# Editing a minibinder against a Nocardia nuclear transport factor 2 family protein

The target is a nuclear transport factor 2 family protein from Nocardia.

Target sequence: MTTPQILDAVHELSQAKARYCLAVDAKDWDAFSELLTPDIRLDVSDGNAGVPVIVGRDSAVAMIRASLTGAKTSHQVHTPLIDVDGDVARVVWAMQDRILWDNGATLTGYGHYHERWIREHGAWKLASLTLTRLITELSRPTDRPET

Starting binder: DDIEEYMKQFIEDFLEVLIEFLQKKLKKIEEEAKKNGLSEEQIRKLLEKVAREAARILKFFLAMYRMLFGPPDEEQ

In silico complex, binder last:
Amino acid sequence: MTTPQILDAVHELSQAKARYCLAVDAKDWDAFSELLTPDIRLDVSDGNAGVPVIVGRDSAVAMIRASLTGAKTSHQVHTPLIDVDGDVARVVWAMQDRILWDNGATLTGYGHYHERWIREHGAWKLASLTLTRLITELSRPTDRPET
Amino acid sequence: DDIEEYMKQFIEDFLEVLIEFLQKKLKKIEEEAKKNGLSEEQIRKLLEKVAREAARILKFFLAMYRMLFGPPDEEQ
């Protein structure tokens, strides 16, 4: 690839990830789904054996939508490390997420998204994402001390 | 208190999402069977795959439910 083609791909990937985060935070599941390959793999377990790897676009939408029901969210990503080779890209984002559920539970996490993107028909689609958390803060109403 | 009502609503919202997922997958199988003339065995295998996907969705939900509503000693 030429240098201008690489820079264009970096910009396009950054825009695609911004749309991903915007769609999740807006609960626009149709827009979210369109950013994914049909065979996407999402691993948000962070090594927790009780949390399965999500396989498949329809499964990814169902699981993410269900987990964020009744929640306000902010998903933020920061300056990425991007390696583009033709129609395949490997991307690492520093990320923060914050989730506030209606029951008063909160989760704030800091870590990285390790991603693979594939360009299909002129558009970048997410093919895999692995979340690794460096810092996780979970607070629940049931964690309040008894008086 | 309000926690019990939130737990019920969380389960009900999950069930709605799971039903929508199943309806979508079953519609896709019906369309594929019409288009390609699938045998009963091929349809059964597709249905078994959907069942495995639904089981993964349920396991994910149970992990989320335990995280949000489980005892403090068992969080995470």

All structures and outcomes here are computed predictions, not laboratory measurements.

## Step 1: K25L + R56Q

Binder Lys25 forms a salt bridge with target Asp58, while binder Arg56 only grazes target Pro52, Val53, Val55 and Met63. With K25L + R56Q, the predicted grip loosens sharply.

The variant cannot be placed confidently on the target. Losing the charge opposite Asp58 is a plausible cause, though R56Q may contribute. The starting design remains the running best.

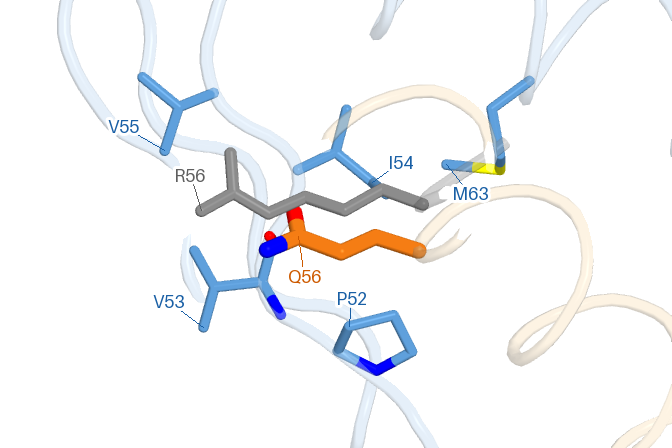
R56Q, with the old side chain gray, the new one orange, and target residues including Pro52, Val55 and Met63 blue. In every panel, a dashed line is a polar contact in that particular model; some don't hold up in repeat predictions, and the text doesn't count them.

## Step 2: E20R + P72I

Binder Glu20 pairs with target Arg65, and binder Pro72 brushes target Arg140 and Asp143. In the E20R + P72I variant, predicted recognition is poorer.

Arg20 puts a positive charge beside Arg65, which also loses its packing with binder Val17, while Ile72 stays peripheral. Repulsion replacing attraction is the likely problem, and neither edit is kept.

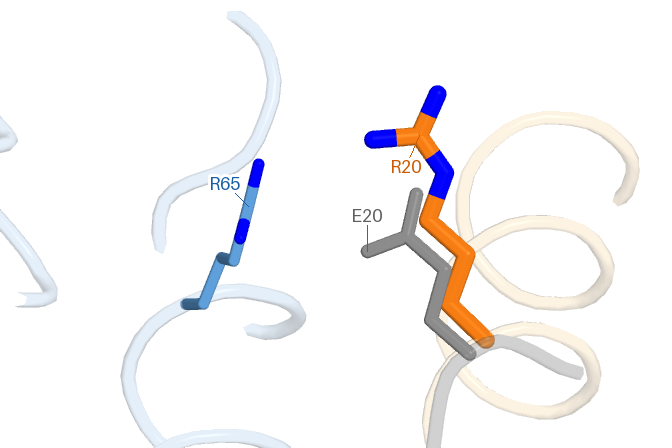
E20R beside target Arg65.

## Step 3: D1S + M64L

Binder Asp1 has no lasting contact, whereas Met64 rests against target Ser67 and Trp101. The predicted affinity of D1S + M64L is higher than that of the running best, so both edits carry forward.

Ser1 stays free, and Leu64 packs on Ser67. Binder Phe14 and Phe69 gain contacts with target Ala66 and Pro141, respectively, while binder Ile57 leaves target Met63. The shorter leucine may let the helices settle differently.

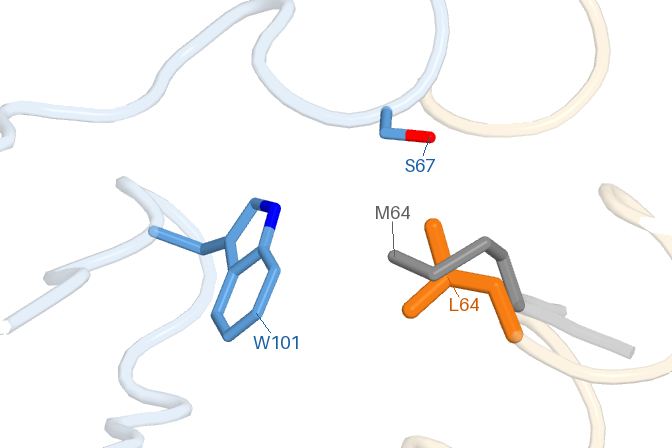
M64L with target Ser67 and Trp101.

## Step 4: E53K + K59R

Binder Glu53 lightly touches target Ser59, and binder Lys59 lies against target Pro52. Relative to the running best, E53K + K59R is predicted to make a much poorer binder.

No reliable binding pose emerges, and the pair is dropped. One edit reverses a charge and the other enlarges a charged group, but the old contacts don't explain so large a loss.

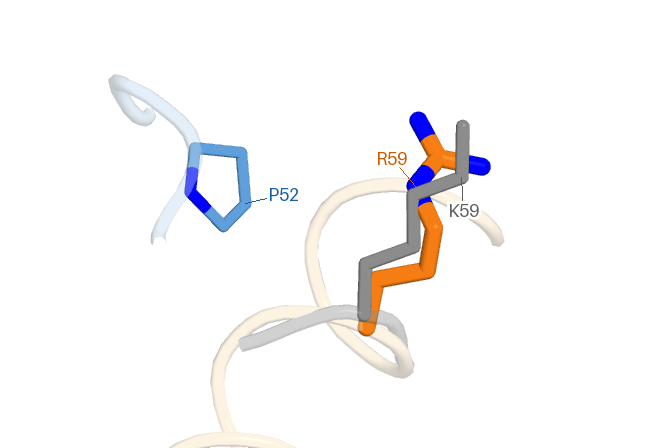
K59R near target Pro52, with the variant overlaid on the earlier design's pose.

## Step 5: D2I + L68I

Binder Asp2 has no steady partner, and Leu68 contacts target Trp101. In the predictions, D2I + L68I appears to boost binding, and it becomes the running best.

Ile68 keeps Trp101 and adds target Ala105 and Pro141, while Ile2 grazes target Asp143. Binder Phe69 loses target Asn103. Isoleucine, branching closer to the backbone, may fit this nonpolar patch better, although the edits aren't separated.

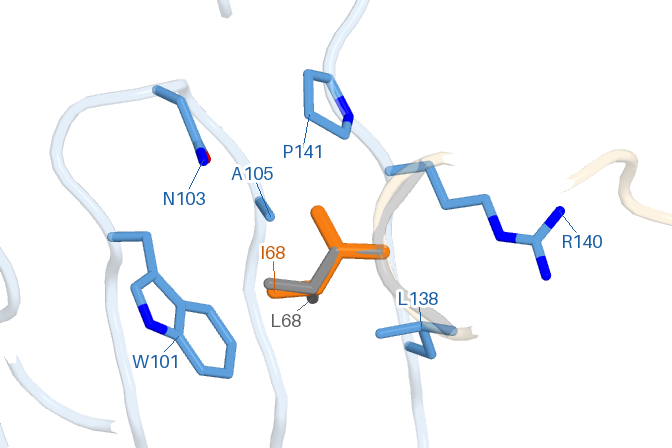
L68I among target residues including Trp101, Ala105 and Pro141.

## Step 6: F10L + I57P

Binder Phe10 skims target Trp101 and Asn103, and binder Ile57 packs against target Ser59. For F10L + I57P, the computed effect on binding is strongly unfavorable.

The complex becomes uncertain, and both edits are discarded. Proline lacks the backbone NH needed for helical hydrogen bonding, so it probably disrupts the binder's second helix.

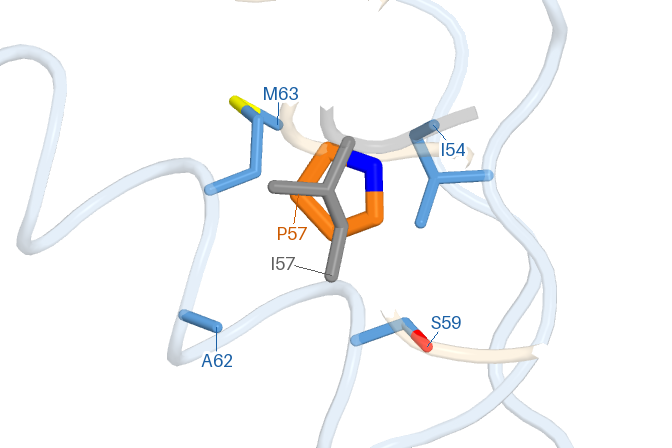
I57P with target Ile54, Ser59, Ala62 and Met63.

## Step 7: Y6S + F21R

Binder Tyr6 leans on target Asn103, while binder Phe21 covers target Asp58, Ser59 and Ala62. Altered by Y6S + F21R, the binder has a far looser predicted grip.

There is no dependable pose to inspect. Removing two aromatic rings probably costs the first helix important packing, so the running best stands.

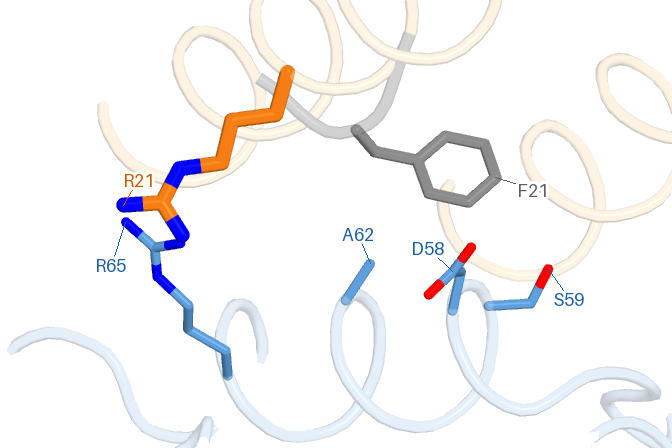
F21R superposed on the earlier design's pose, near target Asp58, Ser59, Ala62 and Arg65.

## Step 8: K59Y + F60I

Binder Lys59 touches target Pro52, and binder Phe60 nestles among target Val44, Val51, Pro52 and Met63. In the K59Y + F60I variant, modelled recognition is much poorer.

It finds no convincing placement and is set aside. Isoleucine may not cover this patch as a flat ring does, though the new tyrosine could also interfere.

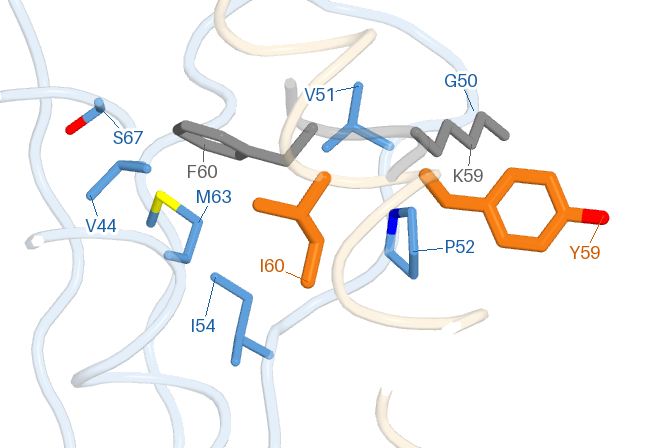
K59Y + F60I near target Val44, Val51, Pro52 and Met63.

## Step 9: Y6R + E53I

Binder Tyr6 contacts target Asn103, and binder Glu53 just reaches target Ser59. The computed affinity of Y6R + E53I falls far below that of the running best.

Its position on the target is unresolved, and neither edit survives. As in step 4, the binder becomes more positive and loses Glu53, but the contacts identify no cause.

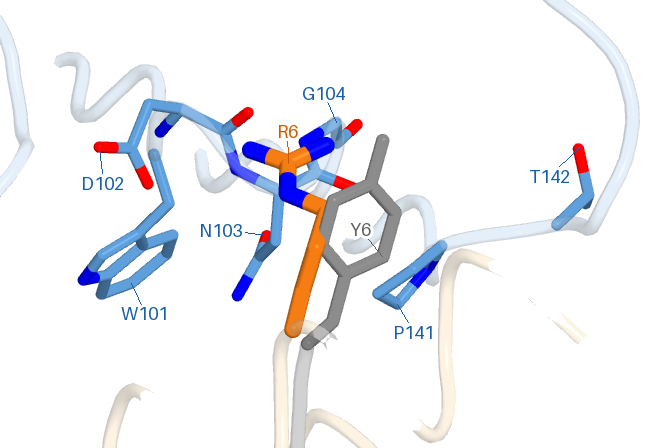
Y6R laid over the earlier design's pose, near target Trp101, Asn103 and Pro141.

## Step 10: K25R + K28P

Binder Lys25 and Lys28 both form salt bridges with target Asp58. Relative to the running best, K25R + K28P gives a roughly equivalent predicted binder and isn't adopted.

Arg25 packs against Asp58, Pro28 makes no steady contact, and binder Pro71 loses its backbone hydrogen bond to target Arg140. The Lys28 bridge seems dispensable, at least while position 25 stays positive.

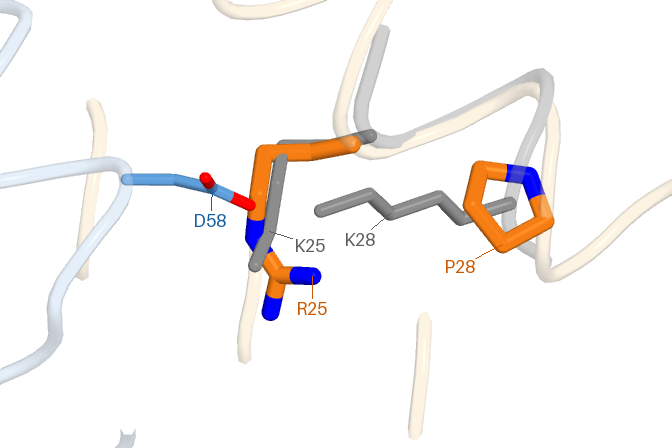
K25R + K28P with target Asp58.

## Step 11: S1N + K24E

Binder Ser1 and Lys24 make glancing contacts with target Asp143 and Asp58, respectively. As modelled, S1N + K24E appears to be about neutral.

Neither new residue engages the target, suggesting those contacts contribute little. The running best is unchanged.

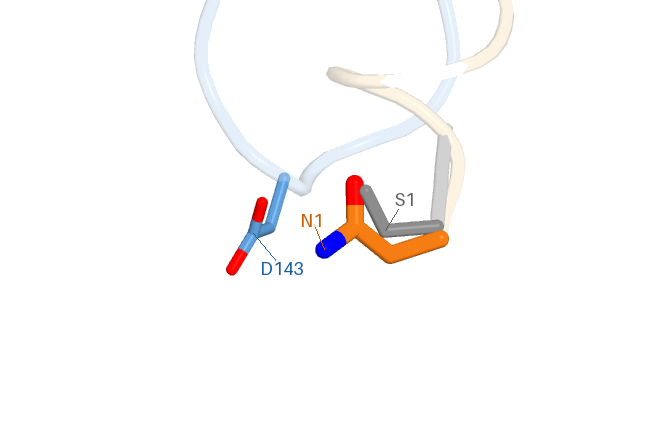
S1N with target Asp143.

## Step 12: Y6V + F14L

Binder Tyr6 sits against target Asn103, and binder Phe14 against target Ala66. The predicted call on Y6V + F14L is strongly unfavorable, and it is dropped.

Val6 and Leu14 keep the same partners, so contacts alone don't explain this. Smaller side chains may bury less surface or support the binder's fold less well.

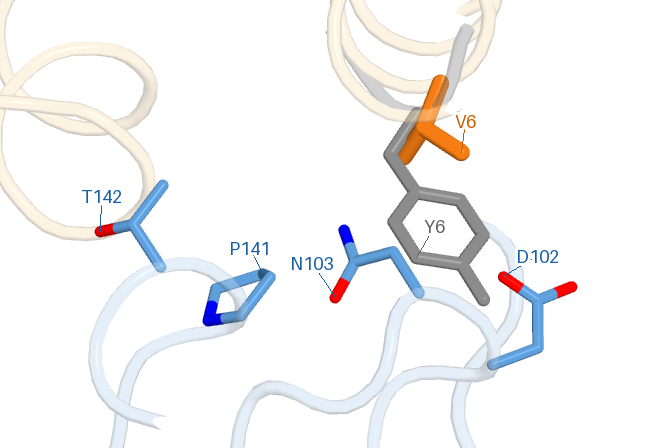
Y6V with target Asp102, Asn103, Pro141 and Thr142.

## Step 13: L64Q + I68A

Binder Leu64 now touches target Ser67 and Trp101, and binder Ile68 meets target Trp101, Ala105 and Pro141. With L64Q + I68A, the modelled grip weakens greatly.

No trustworthy complex results, and the edits are rejected. A polar glutamine and a small alanine probably leave the nonpolar surface around Trp101 poorly covered.

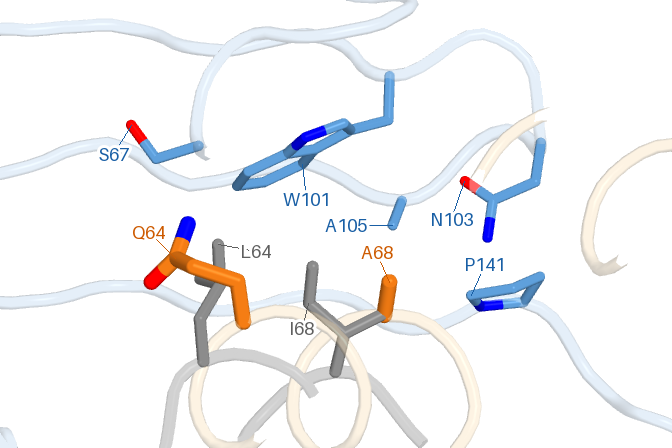
L64Q + I68A near target Ser67, Trp101, Ala105 and Pro141.

## Step 14: K24G + L64M

Binder Lys24 grazes target Asp58, while binder Leu64 packs against target Ser67 and Trp101. In the K24G + L64M variant, predicted recognition is poorer, so the running best holds.

Gly24 has no steady contact, and Met64 retains both partners. Together with step 3, this suggests a preference for leucine at 64, although glycine may also destabilize the first helix.

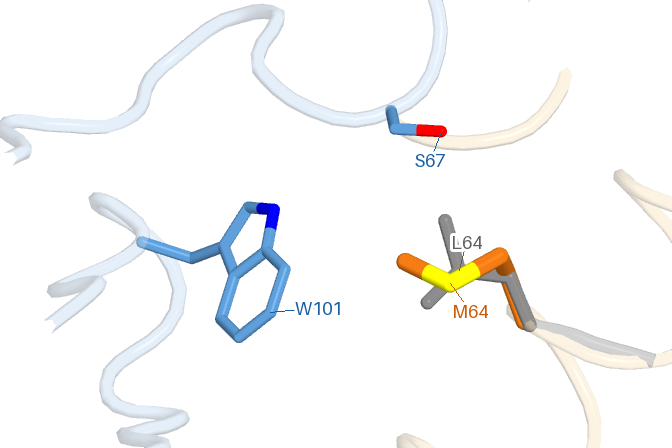
L64M with target Ser67 and Trp101.

## Step 15: F14H + F21M

Binder Phe14 rests on target Ala66, and binder Phe21 on target Asp58, Ser59 and Ala62. The expected affinity of F14H + F21M is far lower, and neither edit is retained.

His14 keeps Ala66 and hydrogen-bonds to its backbone, but Met21 hardly reaches Ala62, and binder Val17 loses target Arg65. Several contacts appear elsewhere, yet they seemingly cannot offset the lost packing along the first helix.

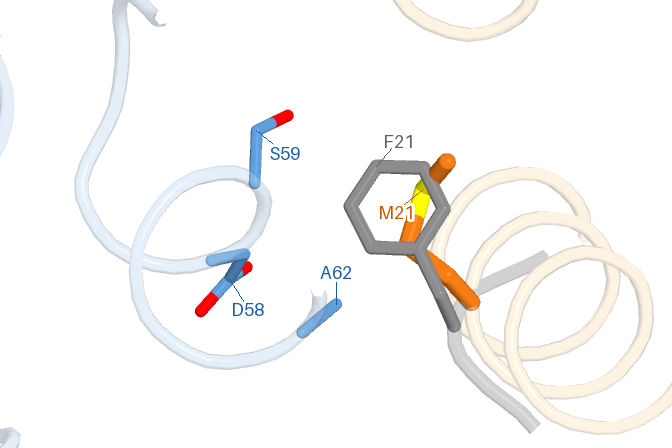
F21M with target Asp58, Ser59 and Ala62.

## Step 16: E20T + E53Q

Binder Glu20 bridges to target Arg65, and binder Glu53 brushes target Ser59. Relative to the running best, E20T + E53Q makes a poorer predicted binder and is discarded.

Thr20 loses contact, while Gln53 only skims target Val55 and Ser59. The missing salt bridge is a likely cause, consistent with step 2, though every variant replacing Glu53 also fares worse.

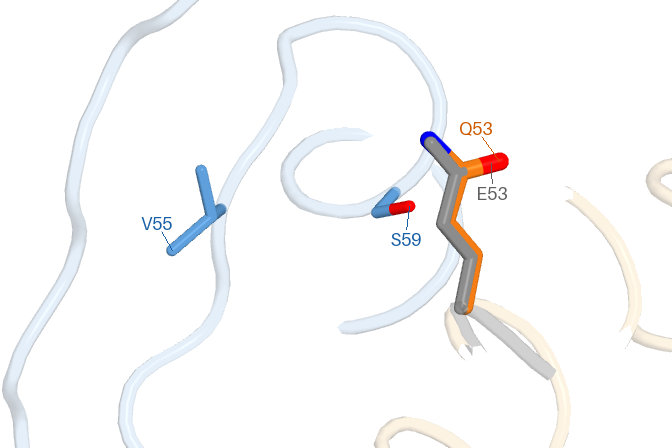
E53Q with target Val55 and Ser59.

## Step 17: R56A + F60H

Binder Arg56 lightly touches the target stretch from Pro52 to Val55, and binder Phe60 packs against target Val44, Val51, Pro52 and Met63. By prediction, R56A + F60H appears to strengthen binding, and both edits join the running best.

Ala56 packs on Pro52. His60 trades Val44 for target Ile54 and hydrogen-bonds to the Pro52 backbone. Binder Tyr6 and Ile57 gain target Pro141 and Met63, respectively. Histidine keeps a flat ring while adding a polar anchor, and alanine may allow a closer approach; either could account for the gain.

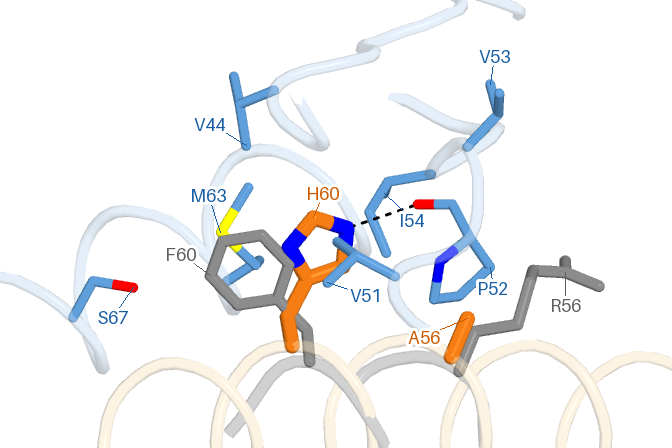
R56A + F60H near target Val51, Pro52, Ile54 and Met63.

## Step 18: Y6K + K59L

Binder Tyr6 now contacts target Asn103 and Pro141, and binder Lys59 still touches target Pro52. The computed call on Y6K + K59L is about neutral, so it isn't carried forward.

Lys6 packs on Asn103 and hydrogen-bonds to the backbones of target Asn103 and Thr142, perhaps compensating for the lost ring. Leu59 keeps Pro52, suggesting that this contact needs no charge.

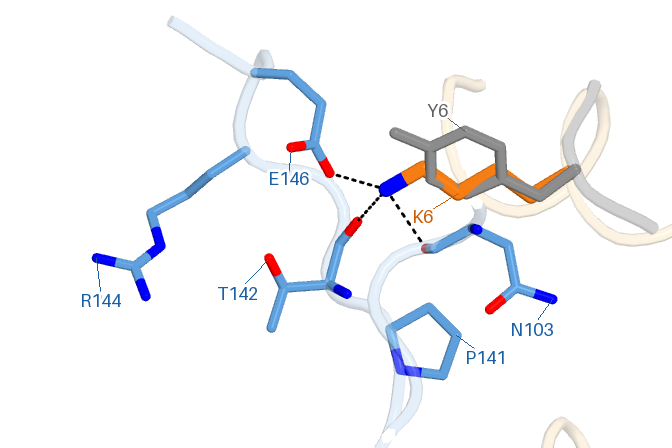
Y6K near target Asn103, Pro141 and Thr142.

## Step 19: Y6K + K25Q

Binder Tyr6 lies against target Asn103 and Pro141, while binder Lys25 pairs with target Asp58. With Y6K + K25Q, the predicted grip is much looser, and the pair is dropped.

The binder has no well-defined placement. Since Y6K is tolerated alongside K59L, suspicion falls on the lost charge at 25, echoing step 1. Still, K59L could be masking a cost of Y6K in step 18.

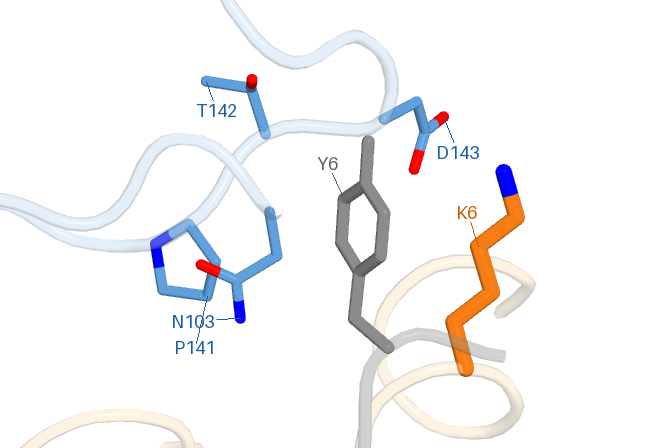
Y6K with target Asn103, Pro141, Thr142 and Asp143.

## The final design

The overall best comes from step 17 and carries D1S + D2I + R56A + F60H + M64L + L68I. It is predicted to bind far better than the start, with a confidently modelled interface.

Final sequence: SIIEEYMKQFIEDFLEVLIEFLQKKLKKIEEEAKKNGLSEEQIRKLLEKVAREAAAILKHFLALYRMIFGPPDEEQ

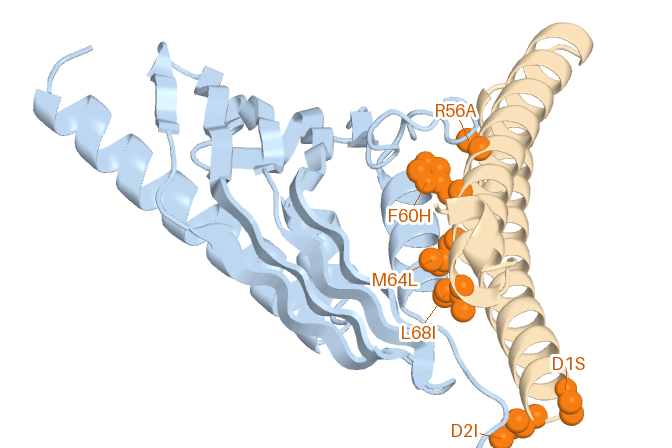
The final complex, with the target pale blue, the binder pale orange, and side chains that differ from the start as orange spheres.

## What this target wants

On the binder's first helix, the predictions favor aromatic packing from Phe14 and Phe21, with Val17 between them, against the target helix bearing Ala62 and Ala66. They also favor matching charges: an acid at 20 for target Arg65, and lysine or arginine at 25 for target Asp58. Tyrosine suits position 6, with lysine tolerated in one pairing.

On the second helix, they favor small Ala56 together with the hydrogen-bonding ring of His60 at target Pro52, and branched, nonpolar Leu64 and Ile68 around target Trp101. Binder Met67, Gly70 and Glu75 engage target Arg140, though no step tests them.

The predictions argue against a positive charge at 20, a neutral residue at 25, proline at 57, replacing Glu53, swapping the ring at 60 for isoleucine, or stripping nonpolar packing from 14, 21, 64 and 68. Because every step pairs two edits, each single-position preference remains an inference.